The target is a Knr4/Smi1-like domain-containing protein from Pseudomonas: MSMYLDYQNAKGKGSLIDRMIPISPNDEAAIRALYPAIPADYIDFLLTVGAGEIGDAAFELYSGPVEPEEIYGDSDGVENVLLIGDDLQGYNVGYDIDTWNVVEIDPTNRRTRKVASNFESFIRALVTTYS

The starting design is a 64-residue minibinder: MTKEELKEKLKELIIEEKEKGGKNPFYKAWREFRIKYFDPSSSDIEMIKIRNYVFNEVYKEFFR

Modelled complex:
């Protein structure tokens, strides 16, 4: 049973997550092939609730992890980070792959700040904040 | 459109916002750039990578 049944039940009823699009099982398999240790609560959300914009341009959750080089042009200072979303204002959110904590990356200096111990805690706090 | 062409478009918008004399010309230009060149309803990850790469390259030049 998905840990996000409440969000799944809320979709299509004017919720912040209405526009999110679930990934496919093929997408899941590709992610797990590249990142075997990727946390299950993140994948469950992508499969059952989806990726895309949350709220009115408040946050964008990617349909899979993104290597820092693809966003920053290099990985200086963020070599151990996998990016999973951004606030549309330059602050990325990602995983610290040594701990699998959720971190925010400051665009001015690439310093990371822990914002949650796991994805479920992060995403539930985010949805509550913009509700 | 290439990443380099998109960077130039964002820089053009920043200049336009500076000429208007308002506050926060970078972020006003960024908002207009996103609306003009990207679909806000899309979760296409390849387009998101391009958009954010452009953001970070221009941000570094603006706030260095």
């Amino acid at each position: 049973m998905s840990m996000y049944l409440d969000y799944q039940n809320a979709k299509g009823k004017g919720s912040l997550i209405d526009r999110m699009i679930p990934i496919s099982p093929n997408d899941e398999a590709a992610i797990r092939a590249l990142y075997p240790a990727i946390p299950a609560d993140y994948i469950d959300f992508l499969l059952t609730v989806g990726a895309g914009e949350i709220g009115d341009a408040a946050f964008e959750l990617y349909s899979g992890p993104v290597e820092p080089e693809e966003i920053y042009g290099d990985s200086d200072g963020v070599e151990n980070v996998l990016l999973i979303g951004d606030d549309l204002q330059g602050y990325n959110v990602g995983y610290d792959i040594d701990t699998w904590n959720v971190v925010e990356i400051d665009p001015t200096n690439r310093r990371t700040r822990k914002v949650a111990s796991n994805f479920e805690s992060f995403i539930r706090a985010l949805v509550t904040t913009y509700s | 459109m290439t990443k380099e062409e998109l960077k130039e478009k964002l820089k053009e918008l920043i200049i336009e916002e500076k000429e208007k004399g308002g506050k926060n010309p970078f972020y006003k230009a960024w908002r207009e750039f996103r609306i003009k060149y990207f679909d806000p309803s899309s979760s296409d990850i390849e387009m998101i990578k391009i958009r954010n790469y452009v953001f970070n390259e221009v941000y570094k030049e603006f706030f260095r």

The site on the target combines a largely nonpolar patch (Tyr62, Val66, Ile71) with acidic residues (Glu60, Glu70, Asp86) and exposed loop backbone. The binder lays helix 3 across this surface, while helix 2 meets the target loop carrying Leu88 and Gln89. All structures and binding outcomes here are computed, and only experiments could confirm them. Each trial edits the baseline, meaning the best design so far.

Trial 1. What do Ser42Asn, in the loop before helix 3, and Ile45Leu, within that helix, do?

Prediction: The variant outperforms the starting design in silico and becomes the baseline. Leu45 keeps the contact with target Val66 and trades Gly64 for Tyr62, while Asn42, like the serine, only grazes target Glu60. Leucine against an aromatic ring is a plausible gain, although the edits are not tested separately.

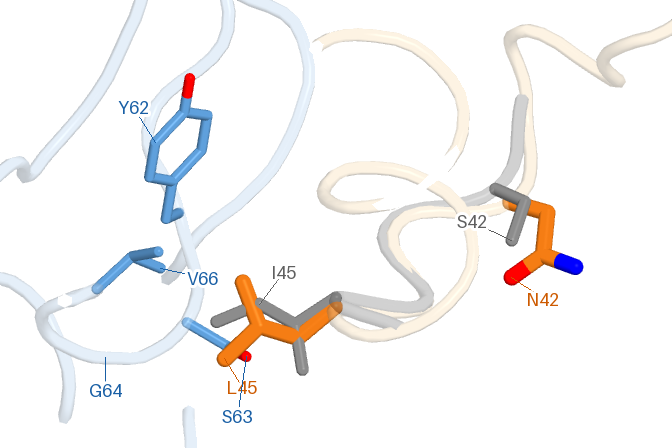
Ile45Leu and Ser42Asn are shown with old side chains gray, new ones orange, and target Tyr62, Ser63, Gly64 and Val66 blue. Only one of the repeated predictions is pictured each time, with dashes for its possible hydrogen bonds; the description keeps to bonds found in a majority of the models.

Trial 2. How does the design respond to Lys49Asn and Tyr53Asn in helix 3?

Prediction: It underperforms by a wide margin, and the baseline stands. Lys49 lies against target Val66 and forms a salt bridge with Glu70, and Tyr53 covers target Gly73. The variant cannot be placed reliably, but asparagine is probably too short and polar to replace that packing.

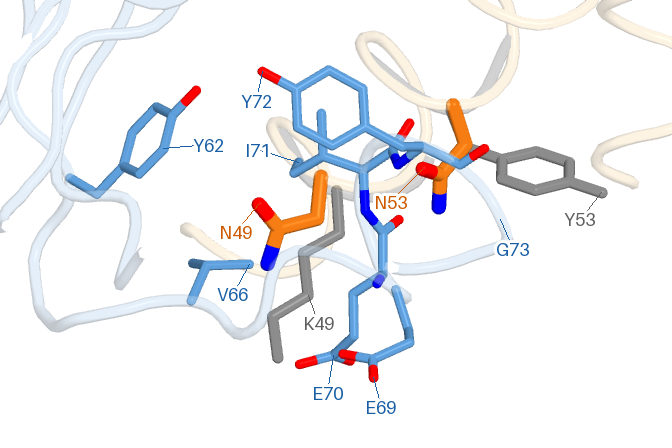
Lys49Asn and Tyr53Asn are overlaid on the earlier pose beside target Val66, Glu70 and Gly73.

Trial 3. What follows from Tyr27Asn in helix 2 and Tyr59Ala in helix 3?

Prediction: The pair underperforms and is dropped. Tyr27 rests on target Gln89 and hydrogen-bonds to its backbone, while Tyr59 leans on target Pro107 and Thr108. Neither replacement holds a lasting contact, suggesting that these loops are reached best by large side chains.

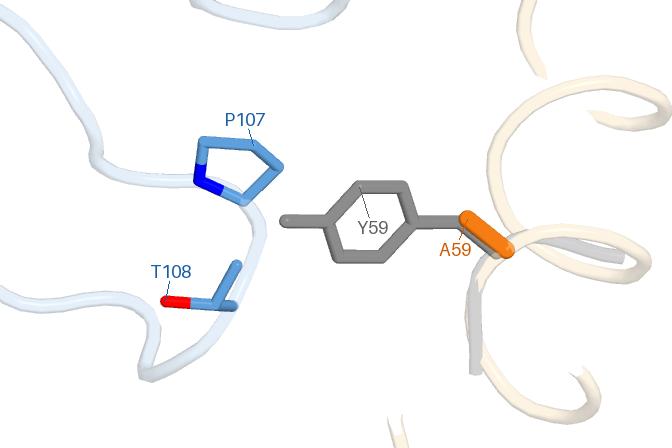
Tyr59Ala appears with target Pro107 and Thr108.

Trial 4. What if helix 3 carries Phe55Asn and Tyr59Trp?

Prediction: The baseline outperforms this variant and stays. Asn55 gives up phenylalanine's packing against target Gln89 and Gly90, and Trp59 merely brushes Thr108. New contacts, from Lys49 to target Ile71 and from Lys60 to the target's Tyr72 backbone, apparently fail to compensate. A bigger ring need not cover more of the target.

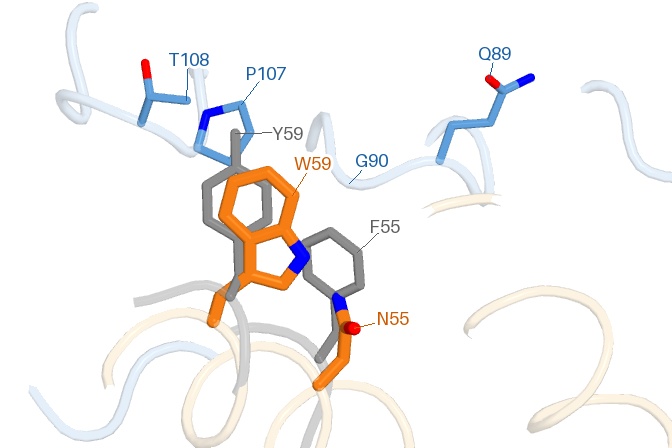
Phe55Asn and Tyr59Trp are drawn with target Gln89, Gly90, Pro107 and Thr108.

Trial 5. How do Asn52Tyr and Lys60Gln, both in helix 3, fare?

Prediction: They underperform badly and are discarded. Asn52 hydrogen-bonds to target Tyr62 and Asp86 while touching Ile71. Removing Lys60 should ease repulsion from target Arg110, so crowding by Tyr52 is the likelier problem, though there is no dependable bound model to check.

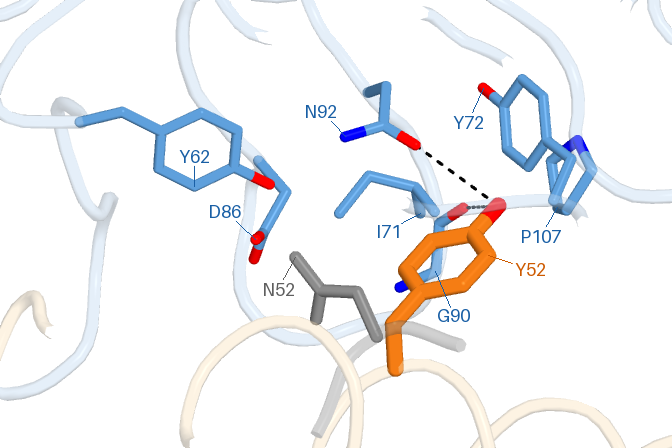
Asn52Tyr is shown among target Tyr62, Ile71, Asp86 and Asn92.

Trial 6. What comes of Ser43His in the loop and Lys49Arg in helix 3?

Prediction: The design underperforms heavily, leaving the baseline in place. Ser43 skims target Ala51, Gly52, Glu53, Glu60 and Ser63, so a histidine ring may not fit. Arginine keeps the charge that pairs Lys49 with target Glu70, but changes its shape. With the binding position uncertain, either edit could be responsible.

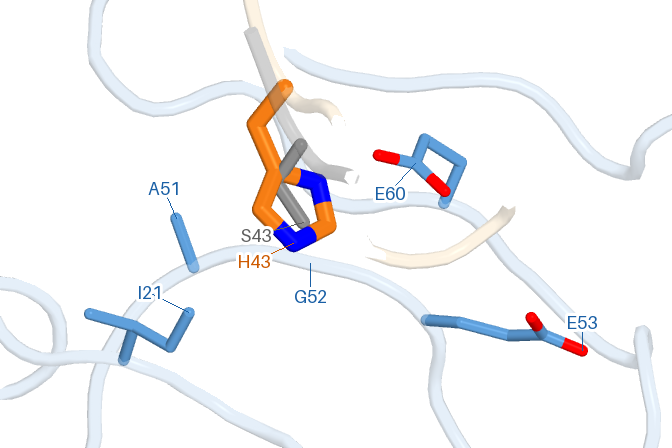
Ser43His appears near target Ala51, Gly52, Glu53 and Glu60.

Trial 7. What happens with Lys49Met and Asn52Leu in helix 3?

Prediction: This version greatly underperforms and is set aside. Methionine cannot form lysine's salt bridge to target Glu70, and leucine cannot make asparagine's hydrogen bonds to target Tyr62 and Asp86. No trustworthy pose emerges, but since sizes change little, lost polarity is a reasonable suspect.

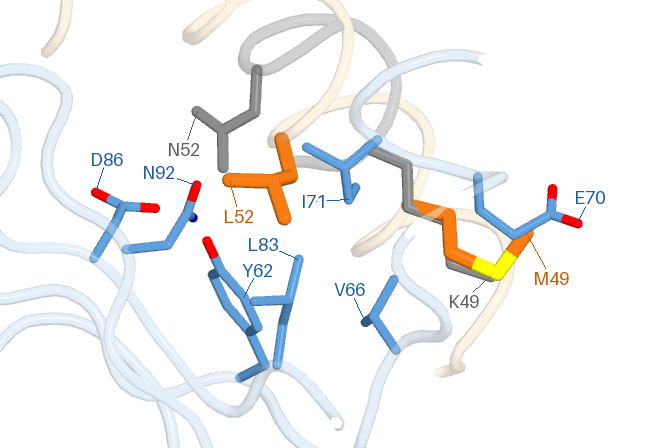
Lys49Met and Asn52Leu are drawn with target Tyr62, Val66, Glu70 and Asp86.

Trial 8. What is the effect of Ser43Gly in the loop and Glu57Gln in helix 3?

Prediction: Together they outperform the baseline, and both are carried forward. Where serine only skimmed the surface, the Gly43 backbone hydrogen-bonds to target Glu60 and Ser63, perhaps because glycine lets the loop settle closer. Gln57 turns a faint touch on target Tyr72 into a hydrogen bond to its backbone. Ser41 also bonds to target Glu60, Asn42 meets target Ile21, and Leu45 shifts from target Val66 to Ser63. Lys49 loses its salt bridge, which therefore looks dispensable.

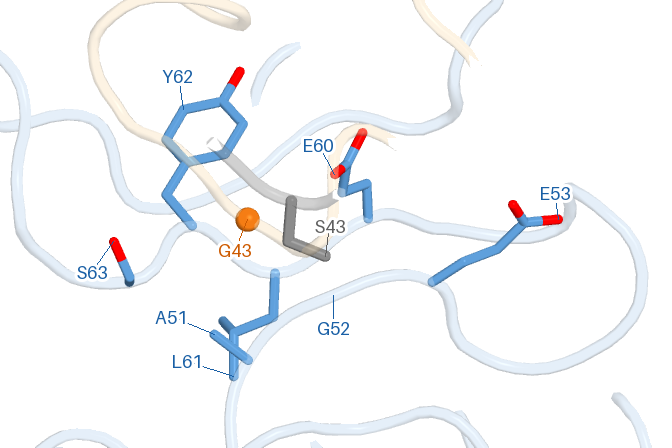
Ser43Gly is shown beside target Glu60, Leu61, Tyr62 and Ser63.

Trial 9. Where do Asp44Ser in the loop and Asn52Thr in helix 3 lead?

Prediction: The result underperforms, so neither edit is kept. Thr52 still touches target Ile71 but lacks the hydrogen bonds to Tyr62 and Asp86, suggesting that a short hydroxyl side chain cannot stand in for the amide. Ser44 loses a marginal contact with target Ser63, and the loop lets go of Glu60 and Ile21, although the Lys49 salt bridge returns.

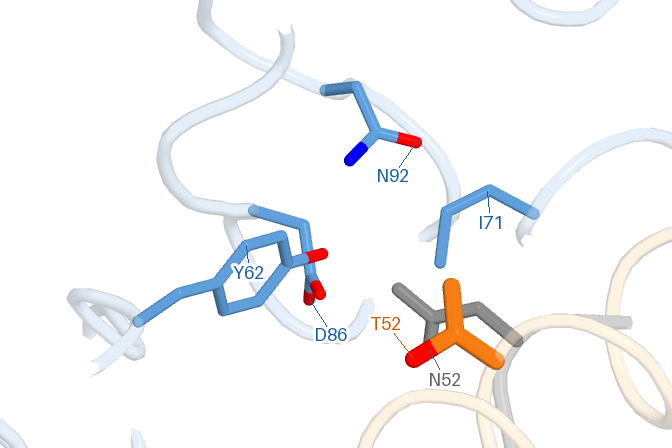
Asn52Thr appears with target Tyr62, Ile71, Asp86 and Asn92.

Trial 10. What about Ser41Ile in the loop, with Ile48Val and Arg51Lys in helix 3?

Prediction: The variant roughly matches the baseline, which is retained. Val48 covers target Glu60 and Tyr62 as isoleucine does. Arg51 pairs with target Glu60 and Asp86, whereas lysine reaches only Glu60. Ile41 forfeits serine's hydrogen bond to Glu60, and Gly43 loses backbone bonds, while Lys49 regains its bridge to target Glu70. The contacts do not readily explain the even result.

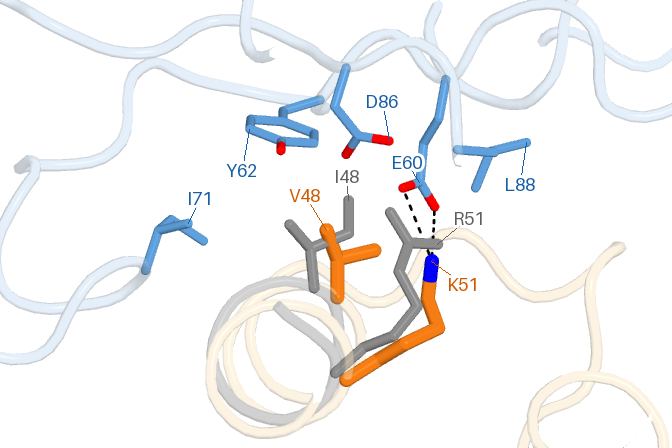
Ile48Val and Arg51Lys are drawn with target Glu60, Tyr62 and Asp86.

Trial 11. How does the binder take Tyr27Gln in helix 2 and Ile48Arg in helix 3?

Prediction: It underperforms severely, and both edits are dropped. Gln27 preserves the hydrogen bond to the target's Gln89 backbone but not the ring's packing. Arg48 leaves target Tyr62 and forms a salt bridge with Glu60, while Ser41 and Gly43 lose their bonds to that glutamate. The new charge may be competing with the binder's own loop.

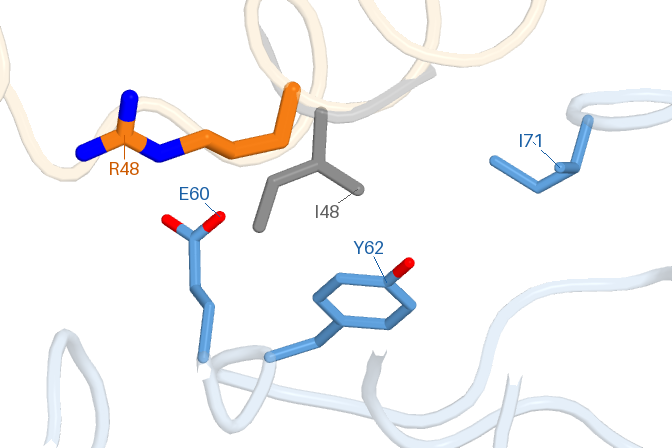
Ile48Arg is shown with target Glu60, Tyr62 and Ile71.

Trial 12. What do Tyr27Ile in helix 2, Ser41Gly in the loop and Arg51Glu in helix 3 produce?

Prediction: The baseline far outperforms this combination and remains. The edits remove the groups that bond to the target's Gln89 backbone and Glu60, and put a negative charge where Arg51 pairs with target Glu60 and Asp86. Repulsion is a likely contributor, but the variant has no reliable placement and the effects cannot be separated.

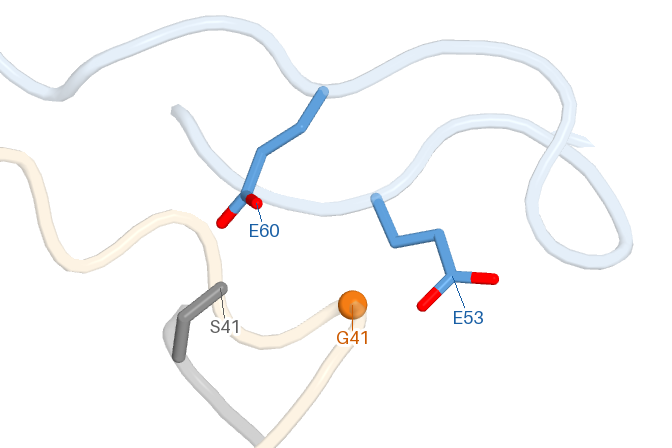
Ser41Gly is overlaid on the earlier pose near target Glu53 and Glu60.

Trial 13. What results from Lys3Arg in helix 1, Pro40Asn in the loop and Ile48Val in helix 3?

Prediction: The trio outperforms the baseline in silico and is adopted. Position 3 stays out of contact, while Asn40 lightly touches target Arg19, where proline had no regular partner. Val48 keeps target Tyr62 but releases Glu60, Leu45 comes off Tyr62, and Asn52 gains a hydrogen bond to target Asn92. The helix may seat a little differently, though no single edit can take the credit.

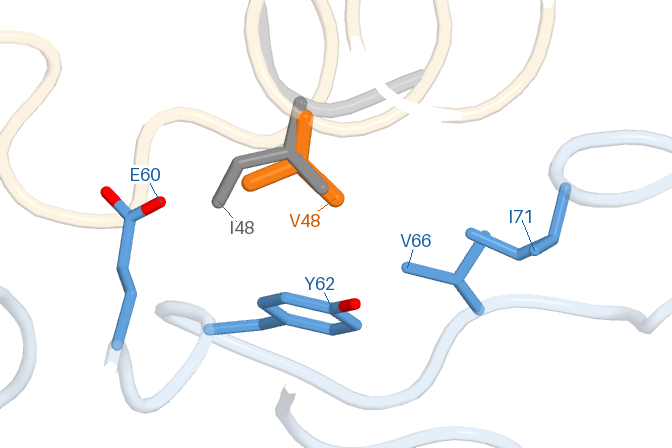
Ile48Val appears beside target Glu60, Tyr62, Val66 and Ile71.

Trial 14. How do Asp44Trp in the loop and Val48Leu in helix 3 compare with the baseline?

Prediction: They underperform and are left behind. Trp44 finds no stable partner where aspartate grazed target Ser63, and Leu48 presses on target Glu60 instead of Tyr62. Ser41 and Gly43 lose their bonds to Glu60, and Asn42 swaps target Ile21 for the backbones of Arg19 and Glu53. Added bulk may be displacing the loop.

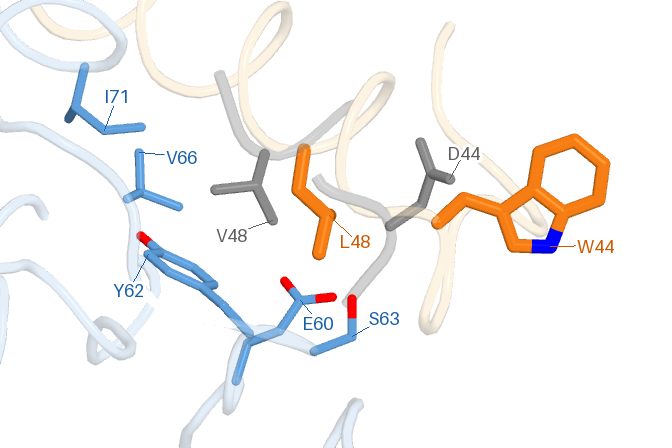
Asp44Trp and Val48Leu are drawn with target Glu60, Tyr62 and Ser63.

Trial 15. What happens with Arg34Val in helix 2 and Gln57Ala in helix 3?

Prediction: This design underperforms, and the baseline holds. Val34 scarcely reaches target Leu88, on which arginine rests, and alanine cannot make glutamine's hydrogen bond to the target's Tyr72 backbone. Tyr27 also loses its bond to target Gln89. Shortening these side chains seems to cost more than is recovered elsewhere, including a salt bridge from Asp39 to target Arg19.

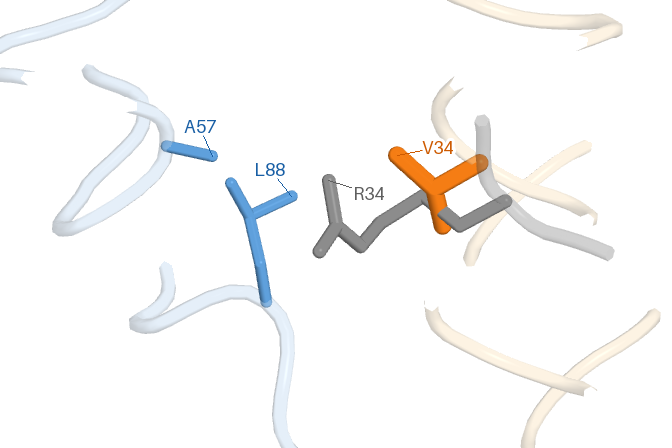
Arg34Val is shown with target Ala57 and Leu88.

Trial 16. What does Arg34Pro in helix 2 do alone?

Prediction: It underperforms sharply and is rejected. Proline still contacts target Leu88, yet Tyr27 and Gln57 lose their hydrogen bonds to the target backbone, and Tyr59 leaves target Pro107. Proline lacks the backbone NH that a helix uses, so a distorted helix 2 could explain these distant losses.

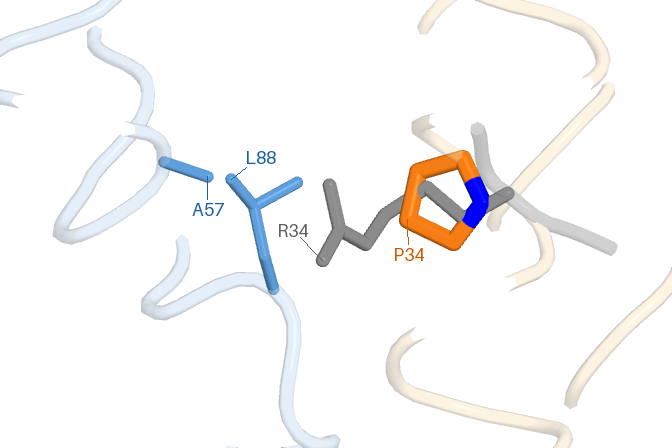
Arg34Pro appears next to target Ala57 and Leu88.

Trial 17. How does Trp30Leu in helix 2 fare?

Prediction: The edit underperforms by a large margin, so tryptophan stays. Its ring NH donates a hydrogen bond to the target's Leu88 backbone, whereas leucine simply rests against Gln89. Tyr59 picks up a bond to the Gln89 backbone, but Tyr27 and Gln57 lose their hydrogen bonds and Phe55 leaves target Gly90. Trp30 appears to help position this whole side of the interface.

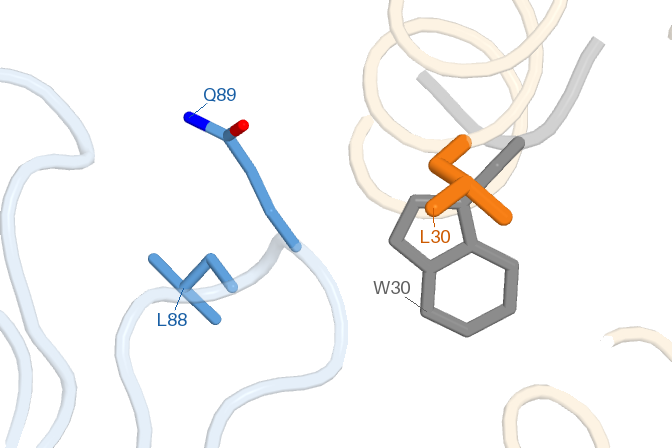
Trp30Leu is drawn with target Leu88 and Gln89.

Trial 18. What follows from Ser41Met in the loop and Asn52His in helix 3?

Prediction: The pair strongly underperforms and is not kept. Methionine lacks the hydroxyl that bonds to target Glu60, and histidine probably cannot reproduce asparagine's fit among target Tyr62, Asp86 and Asn92. The modelled complex is too uncertain to confirm either explanation.

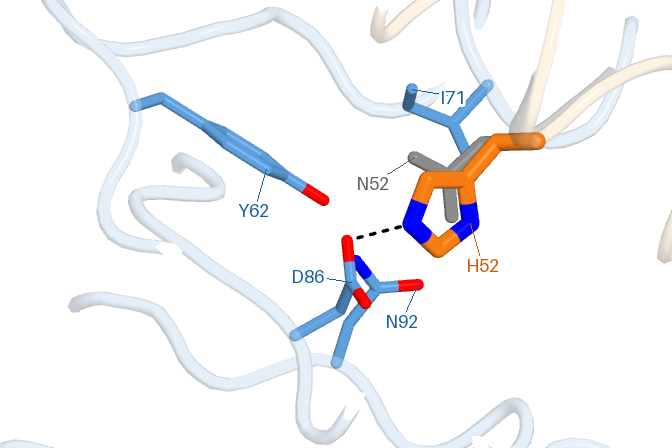
Asn52His is shown among target Tyr62, Ile71, Asp86 and Asn92.

Trial 19. What is the effect of Ser41Thr in the loop?

Prediction: The variant outperforms the baseline and replaces it. Threonine preserves serine's hydrogen bond to target Glu60, and the Asn42 backbone now bonds to that glutamate too. The branched side chain may steady the loop in a suitable shape.

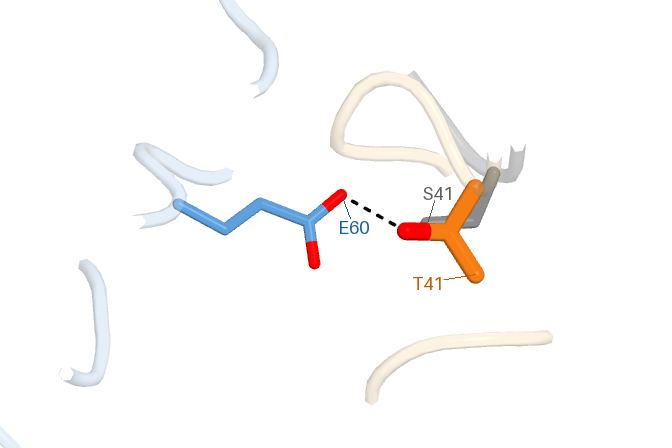
Ser41Thr appears with target Glu60.

The best design overall carries Lys3Arg, Pro40Asn, Ser41Thr, Ser42Asn, Ser43Gly, Ile45Leu, Ile48Val and Glu57Gln. It far outperforms the start in silico, and its interface is predicted with confidence.

Its sequence is: MTREELKEKLKELIIEEKEKGGKNPFYKAWREFRIKYFDNTNGDLEMVKIRNYVFNQVYKEFFR

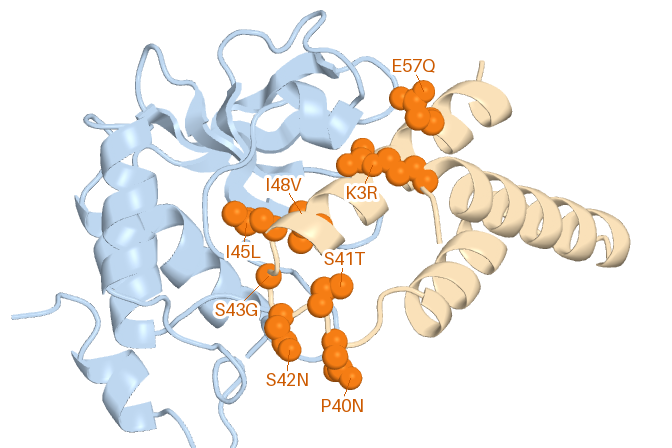
The final complex shows the target in pale blue and the binder in pale orange, with side chains that differ from the start as orange spheres.

The predictions favor a helix 3 centered on Asn52, whose compact amide bonds to target Tyr62, Asp86 and Asn92, with positive Arg51 facing target Glu60 and Asp86. Modest nonpolar side chains suit positions 45 and 48, and Lys49 seems to matter more for packing than for its salt bridge. In the loop, they favor a small hydroxyl side chain at 41, preferably threonine, and glycine at 43, with the backbone engaging target Glu60 and Ser63. Aromatic Tyr27, Trp30, Tyr53, Phe55 and Tyr59 meet the target's loops, supported by Arg34 on target Leu88 and Gln57 at the target's Tyr72 backbone.

The clearest things to avoid, each tested alone, are proline at 34 and leucine in place of Trp30. Combined edits also argue, less directly, against replacing Asn52, shrinking the aromatic residues, adding bulk at 43, 44 or 48, and placing an acid at 51.